Side-chain changes in a minibinder against a putative biotin carboxyl carrier protein

The starting design was an 86-residue helical minibinder that laid its third helix across strands and loops of a putative biotin carboxyl carrier protein from Corynebacterium. All structures and binding effects here came from computer prediction, not laboratory measurement.

Target sequence: MNKEQSNMDGKVNRMDICAPFAGVVHYHVTPGQRVEPGETLAVVEAVKLEAPVVSPVAGTVGSLDRDDFSNVDGGDRIVAITD

Starting binder: DEEEEDETIELDPEDVKEIIESARKKVEELRDKLPGMSDKEIERIVRSFAPSDRKTQVPDDEEEKYYALYLQIFMQFVKAILAQAQ

In silico complex, binder last:
């Protein structure tokens, strides 16, 4: 257990990024790419709207969990950010 | 026609930064409590500060997108804290 000093500082070993709602995912990054907080990882496109999925932390893009342009449900893991 | 593509809403970098910071602050308020919360309690908290009240009003499309981003970021932080507590 960490002493409460770095759980949210972007120093987690792995952060799973999930789709915010059901839609079609389109990745804007590739495995091994470095990202900073706020950087777009993917876009999830639904009928009425399109929302970017951004990284909340700095890190490295891991494997893409879904195929590009595939359907996902809200809460489905689509990519992980590792340190 | 390009209407099928939807208006690509360019998110202002300042707005995205504010959303991340706001979500982080909210999660920090709950940080000490989060490891002991059940999934049901976490979901209740998320719903309690969501403006989407499907009972009476539907927010604008723009506002809904920004709120969805906020919830996305909030849940990402929550999951990170819970993973560290494993």
């Amino acid at each position: 257990m960490n002493k409460e000093q770095s759980n949210m500082d972007g120093k987690v070993n792995r952060m799973d990024i999930c789709a915010p709602f059901a839609g079609v995912v389109h990745y804007h990054v590739t495995p091994g790419q470095r990202v900073e907080p706020g950087e777009t990882l993917a876009v999830v496109e639904a009928v009425k709207l399109e929302a970017p999925v951004v990284s909340p932390v700095a890190g490295t893009v891991g494997s893409l969990d879904r195929d590009d342009f595939s359907n996902v449900d809200g809460g489905d893991r689509i990519v992980a950010i590792t340190d | 026609d390009e209407e099928e593509e939807d208006e690509t809403i360019e998110l202002d970098p300042e707005d995205v930064k504010e959303i991340i910071e706001s979500a982080r602050k909210k999660v920090e308020e709950l940080r000490d409590k989060l490891p002991g919360m059940s999934d049901k309690e976490i979901e209740r908290i998320v719903r309690s500060f969501a403006p989407s009240d499907r009972k009476t009003q539907v927010p604008d499309d723009e506002e809904e997108k920004y709120y969805a981003l906020y919830l996305q970021i909030f849940m990402q932080f929550v999951k990170a804290i819970l993973a560290q507590a494993q």

Along helix 3, binder Lys65 met target Leu49, binder Gln72 lay against target Val53, and binder Ile73, Gln76 and Phe77 covered a nonpolar target patch of Met15, Ile17, Val54 and Pro56. Helix 1 rested beside target Pro37 and Gly38. Each round mutated the best design so far.

Round 1. Leu69 to Met and Gln76 to Val, both in helix 3, left predicted binding flat, and neither was kept. Met69 leaned more fully on target Pro52 and Val54, while Val76 added target Met15 to the glutamine's contacts. The binder also shifted, gaining contacts elsewhere but parting its Leu11 from target Pro52, so gains and losses may have cancelled.

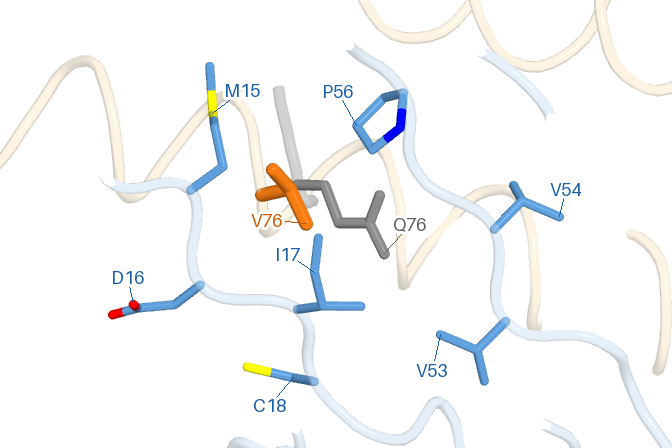
Gln76 to Val near target Met15, Ile17 and Pro56, with the old side chain gray, the new one orange and target residues blue. The close-ups each come from a single predicted structure, whose polar contacts are dashed; the discussion ignores those that don't recur across predictions.

Round 2. For Gln72 to Met, expected binding was weaker than the starting design's. The glutamine had rested on target Val53, but the variant could not be placed reliably. Methionine has similar length and no amide, which hinted that the polar end mattered.

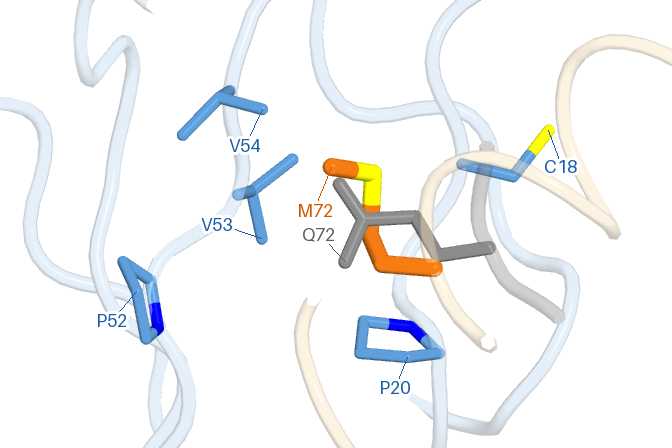
Gln72 to Met, with target Pro20, Val53 and Val54.

Round 3. Introducing Ala83 to Arg gave steady binding in the prediction, so it was not adopted. The alanine, late in helix 3, had no consistent partner, whereas arginine formed a salt bridge with target Asp16. Exposed ion pairs compete with water, which may explain why this one bought so little.

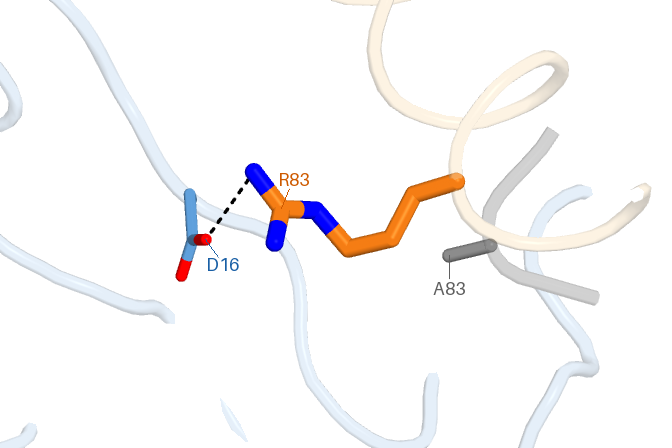
Ala83 to Arg beside target Asp16.

Round 4. Applied to the starting design, Gln72 to Val was computed to disfavor binding. No dependable pose emerged. Valine is short, nonpolar and a poor helix former, any of which could have made it a bad substitute for glutamine against target Val53.

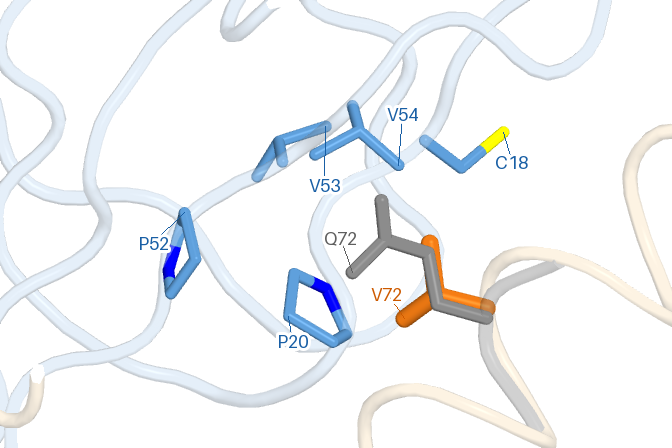
Gln72 to Val, overlaid on the earlier design's pose near target Pro20, Val53 and Val54.

Round 5. With Gln72 to Asn, modelled binding was compromised, and Gln72 stayed. Again the binder's placement was uncertain. Asparagine keeps the amide but is one carbon shorter, so the three substitutions together suggested that this site needed both glutamine's reach and its polar tip.

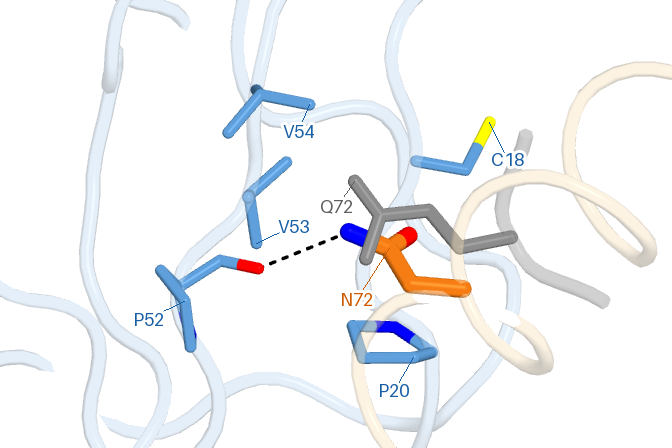
Gln72 to Asn, with target Pro20, Val53 and Val54.

Round 6. The modelled complex suggested that Ala80 to Asn with Ala83 to Arg tightened binding, making this the best design so far. Asn80 settled against target Met15, which alanine had only grazed. Arg83 paired with target Asp16 despite the nearby positive charge of target Arg14, while binder Lys65 left target Leu49. Since Arg83 alone had been neutral, Asn80 probably supplied the gain, by itself or together with the arginine.

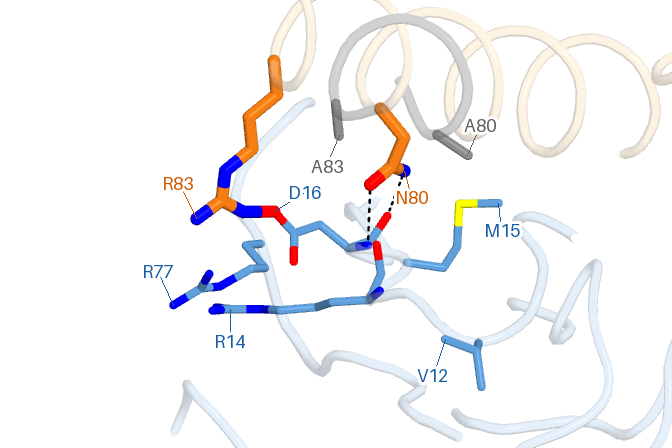
Ala80 to Asn and Ala83 to Arg beside target Arg14, Met15 and Asp16.

Round 7. When Ile9 to Met and Gln76 to Lys were applied, predicted binding fell sharply, and both were dropped. Ile9, in the binder's opening loop, had touched target Glu50 and Pro52, and Gln76 had touched target Ile17. The variant had no trustworthy pose. A charge pushed into the nonpolar patch was a plausible cause, but neither mutation was tested alone.

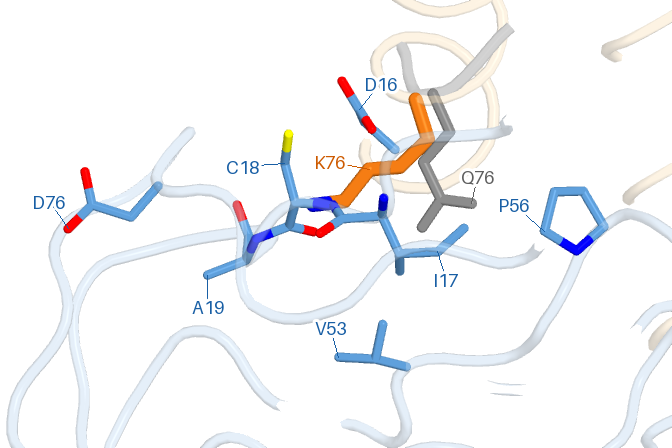
Gln76 to Lys, overlaid on the earlier design's pose near target Ile17, Cys18 and Pro56.

Round 8. For Gln76 to Thr, expected binding was stronger, and the mutation was carried forward. Threonine kept the contact with target Ile17, added target Met15 and hydrogen bonded to the backbone of target Cys18. The pose shifted, bringing binder Leu71 onto target Pro20 and binder Met75 onto target Gly75, at the expense of some contacts from helix 1 and the opening loop. The similarly shaped valine of round 1 lacked a hydroxyl, so the hydrogen bond may have been the difference, although the designs also differed elsewhere.

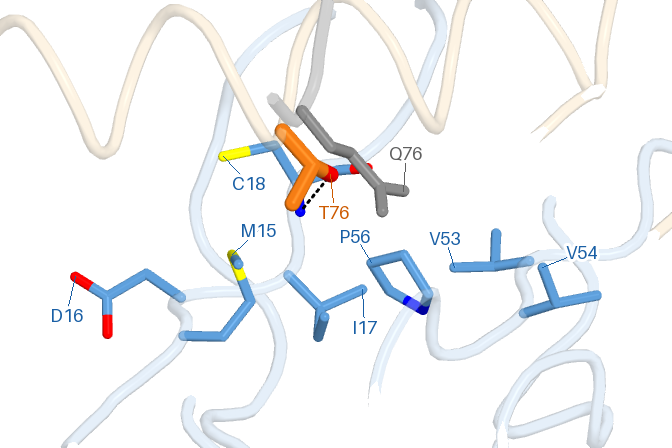
Gln76 to Thr among target Met15, Ile17, Cys18 and Pro56.

Round 9. Introducing Asp39 to Lys, Ser52 to Ala and Met75 to Phe gave tighter predicted binding, and all three were kept. In helix 2, Lys39 hydrogen bonded to the backbone of target Gly74, which aspartate had hardly reached, while position 52 had no regular partner before or after. Phe75 extended methionine's footprint from target Gly75 to Pro20 and Gly74 as well. A flat ring suits a surface of proline and glycine, but the credit could not be divided.

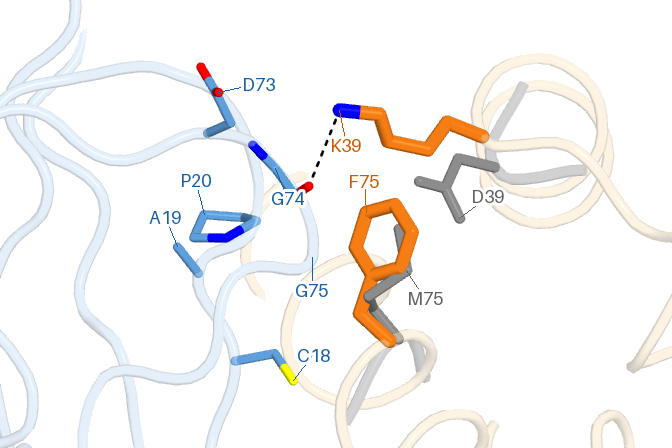
Met75 to Phe and Asp39 to Lys near target Pro20, Gly74 and Gly75.

Round 10. Applied to that design, Ser48 to Ala favored binding in the model and was retained. Neither side chain made lasting contact with the target, so contacts did not explain it. Alanine's preference for helices may have steadied helix 2.

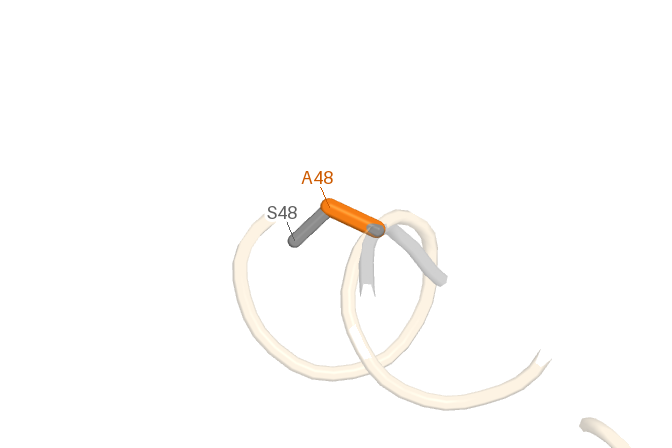
Ser48 to Ala, with no target residue close enough to draw.

Round 11. With Lys79 to Glu in helix 3, predicted binding suffered, so lysine stayed. Both residues touched target Cys18, and glutamate also reached target Arg77, but it put a negative charge beside target Asp16. That repulsion may have unsettled the neighbors, since binder Asn80 and Arg83 lost packing against target Asp16 and Arg14, respectively.

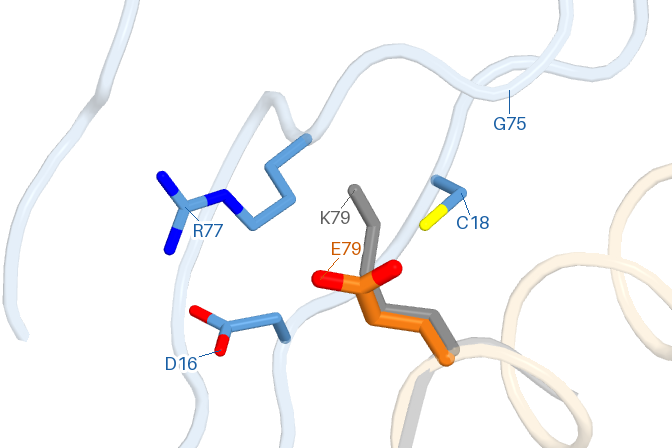
Lys79 to Glu among target Asp16, Cys18 and Arg77.

Round 12. The modelled complex suggested that Lys65 to Ile with Phe77 to Tyr did not change binding, and neither was adopted. Ile65 engaged target Leu49, which lysine had only brushed, and Tyr77 covered target Met15 and Pro56 as phenylalanine had. Binder Val16 and Ile73 lost contact with target Gly38 and Val54, perhaps offsetting any gain.

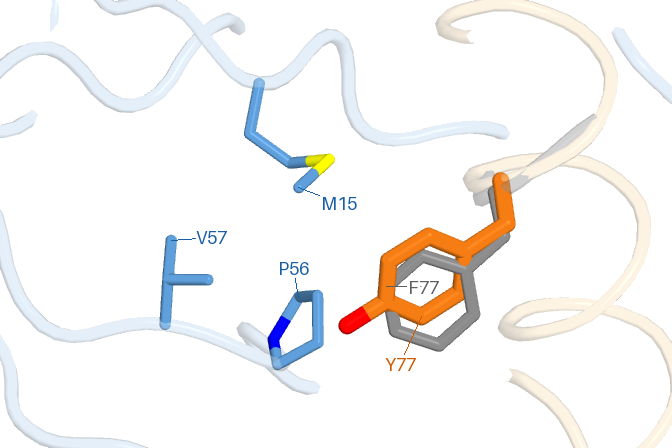
Phe77 to Tyr beside target Met15, Pro56 and Val57.

Round 13. When Thr56 to Asp was applied, computed binding went down, and the mutation was discarded. This binder loop position had no stable target contact in either form. Yet binder Phe75 lost target Gly74, and binder Arg83 lost its packing and backbone hydrogen bond with target Arg14. The effect was apparently indirect, by a route the contacts did not reveal.

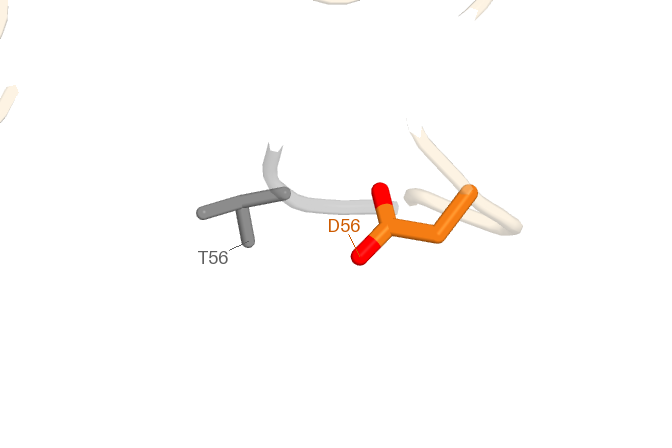
Thr56 to Asp, with the old binder overlaid on the new pose and no target residue close enough to draw.

Round 14. For Leu69 to Val, Ile73 to Leu and Lys79 to Glu together, expected binding was weaker than that of the best design so far. Position 69 traded target Val54 for Pro52, while Leu73 kept target Val54 and added Pro56. Glu79 now formed a salt bridge with target Arg77 but still sat near target Asp16. That fitted the repulsion inferred in round 11, though the other mutations could have contributed.

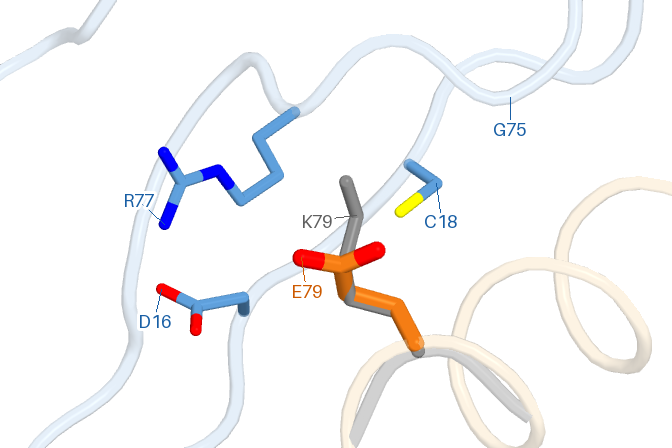
Lys79 to Glu, with target Asp16, Cys18 and Arg77.

Round 15. Introducing Leu71 to Ile gave looser predicted binding, so leucine stayed. Both side chains met target Pro20, and helix 3 even gained contacts elsewhere, leaving the loss unexplained. Isoleucine branches nearer the backbone and may have fitted the helix or the proline less well.

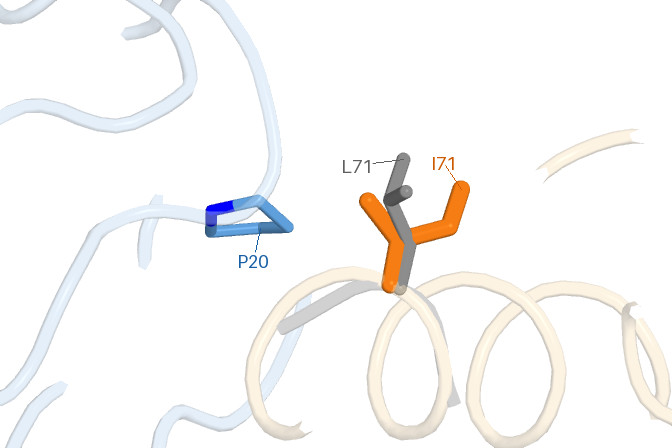
Leu71 to Ile beside target Pro20.

Round 16. Applied together, Val16 to Tyr, Glu64 to Leu and Leu71 to Glu strongly disfavored binding in the model and were discarded. Tyr16, in helix 1, kept target Gly38 and added Val54, and Leu64, in helix 3, closed in on target Leu49. Glu71, however, all but left target Pro20. Replacing that nonpolar contact with a charge was the likeliest cause, though it was not isolated.

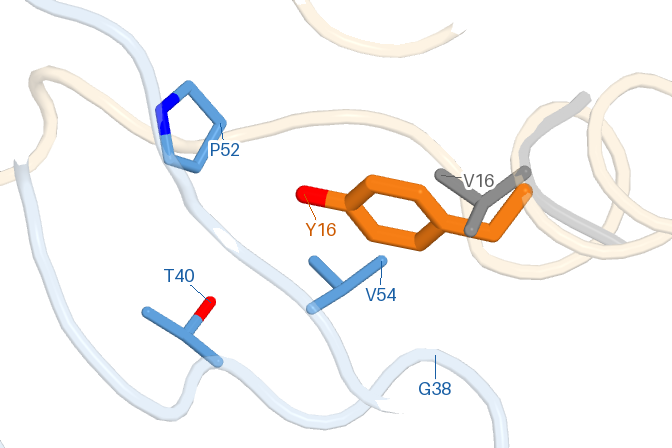
Val16 to Tyr near target Gly38, Thr40, Pro52 and Val54.

Round 17. With Glu10 to Arg, predicted binding was essentially untouched, and glutamate stayed. This loop residue had only skimmed target Pro52, and arginine found no regular partner, so its charge probably mattered little.

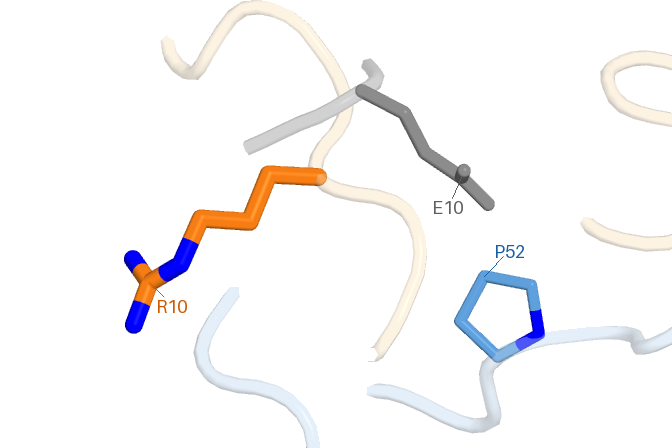
Glu10 to Arg, with target Pro52.

Round 18. The modelled complex suggested that Phe77 to Tyr alone did not change binding, and it was not kept. Either ring lay against target Met15 and Pro56, so the hydroxyl seemed to add nothing. As in round 12, binder Ile73 lost contact with target Val54.

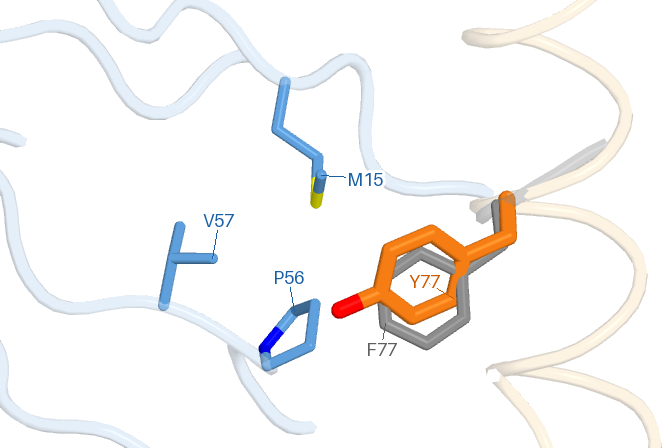
Phe77 to Tyr, with target Met15, Pro56 and Val57.

The best design overall came from round 10 and carried Asp39 to Lys, Ser48 to Ala, Ser52 to Ala, Met75 to Phe, Gln76 to Thr, Ala80 to Asn and Ala83 to Arg. Its predicted binding was far better than the starting design's, with a confidently modelled interface.

Final binder: DEEEEDETIELDPEDVKEIIESARKKVEELRDKLPGMSKKEIERIVRAFAPADRKTQVPDDEEEKYYALYLQIFFTFVKNILRQAQ

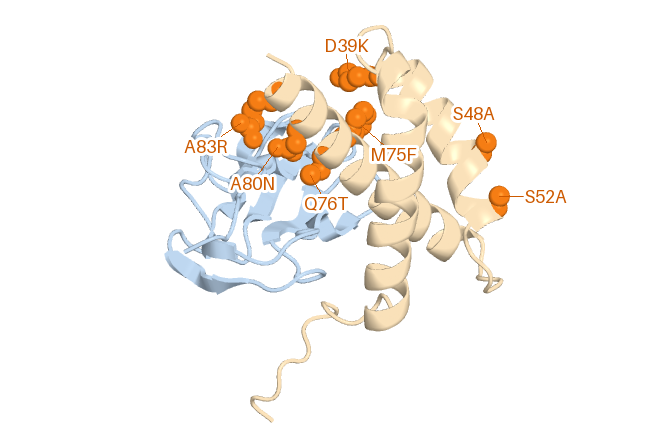
The whole final complex, with the target pale blue, the binder pale orange and side chains that differ from the start as orange spheres.

For this target, the predictions favored a helix that combined nonpolar packing with hydrogen bonds to the target's backbone. Binder Gln72, Thr76 and Asn80 supplied those bonds, to target Val54, Cys18 and Asp16 respectively. Around them, binder Leu71 and an aromatic Phe75 covered target Pro20, binder Leu69 and Ile73 met target Val54, and either Phe or Tyr at binder position 77 covered target Met15 and Pro56. At the edges, the favored binder had positive side chains at 39, 79 and 83, although Arg83 alone was neutral and Lys39 was never isolated. Away from the interface, alanine was preferred to serine at 48. The predictions argued against Met, Val or Asn at binder position 72, Ile at 71, and acidic residues at 56 or 79. Lys at 76 and Glu at 71 also looked worth avoiding, though each was tried only alongside other mutations.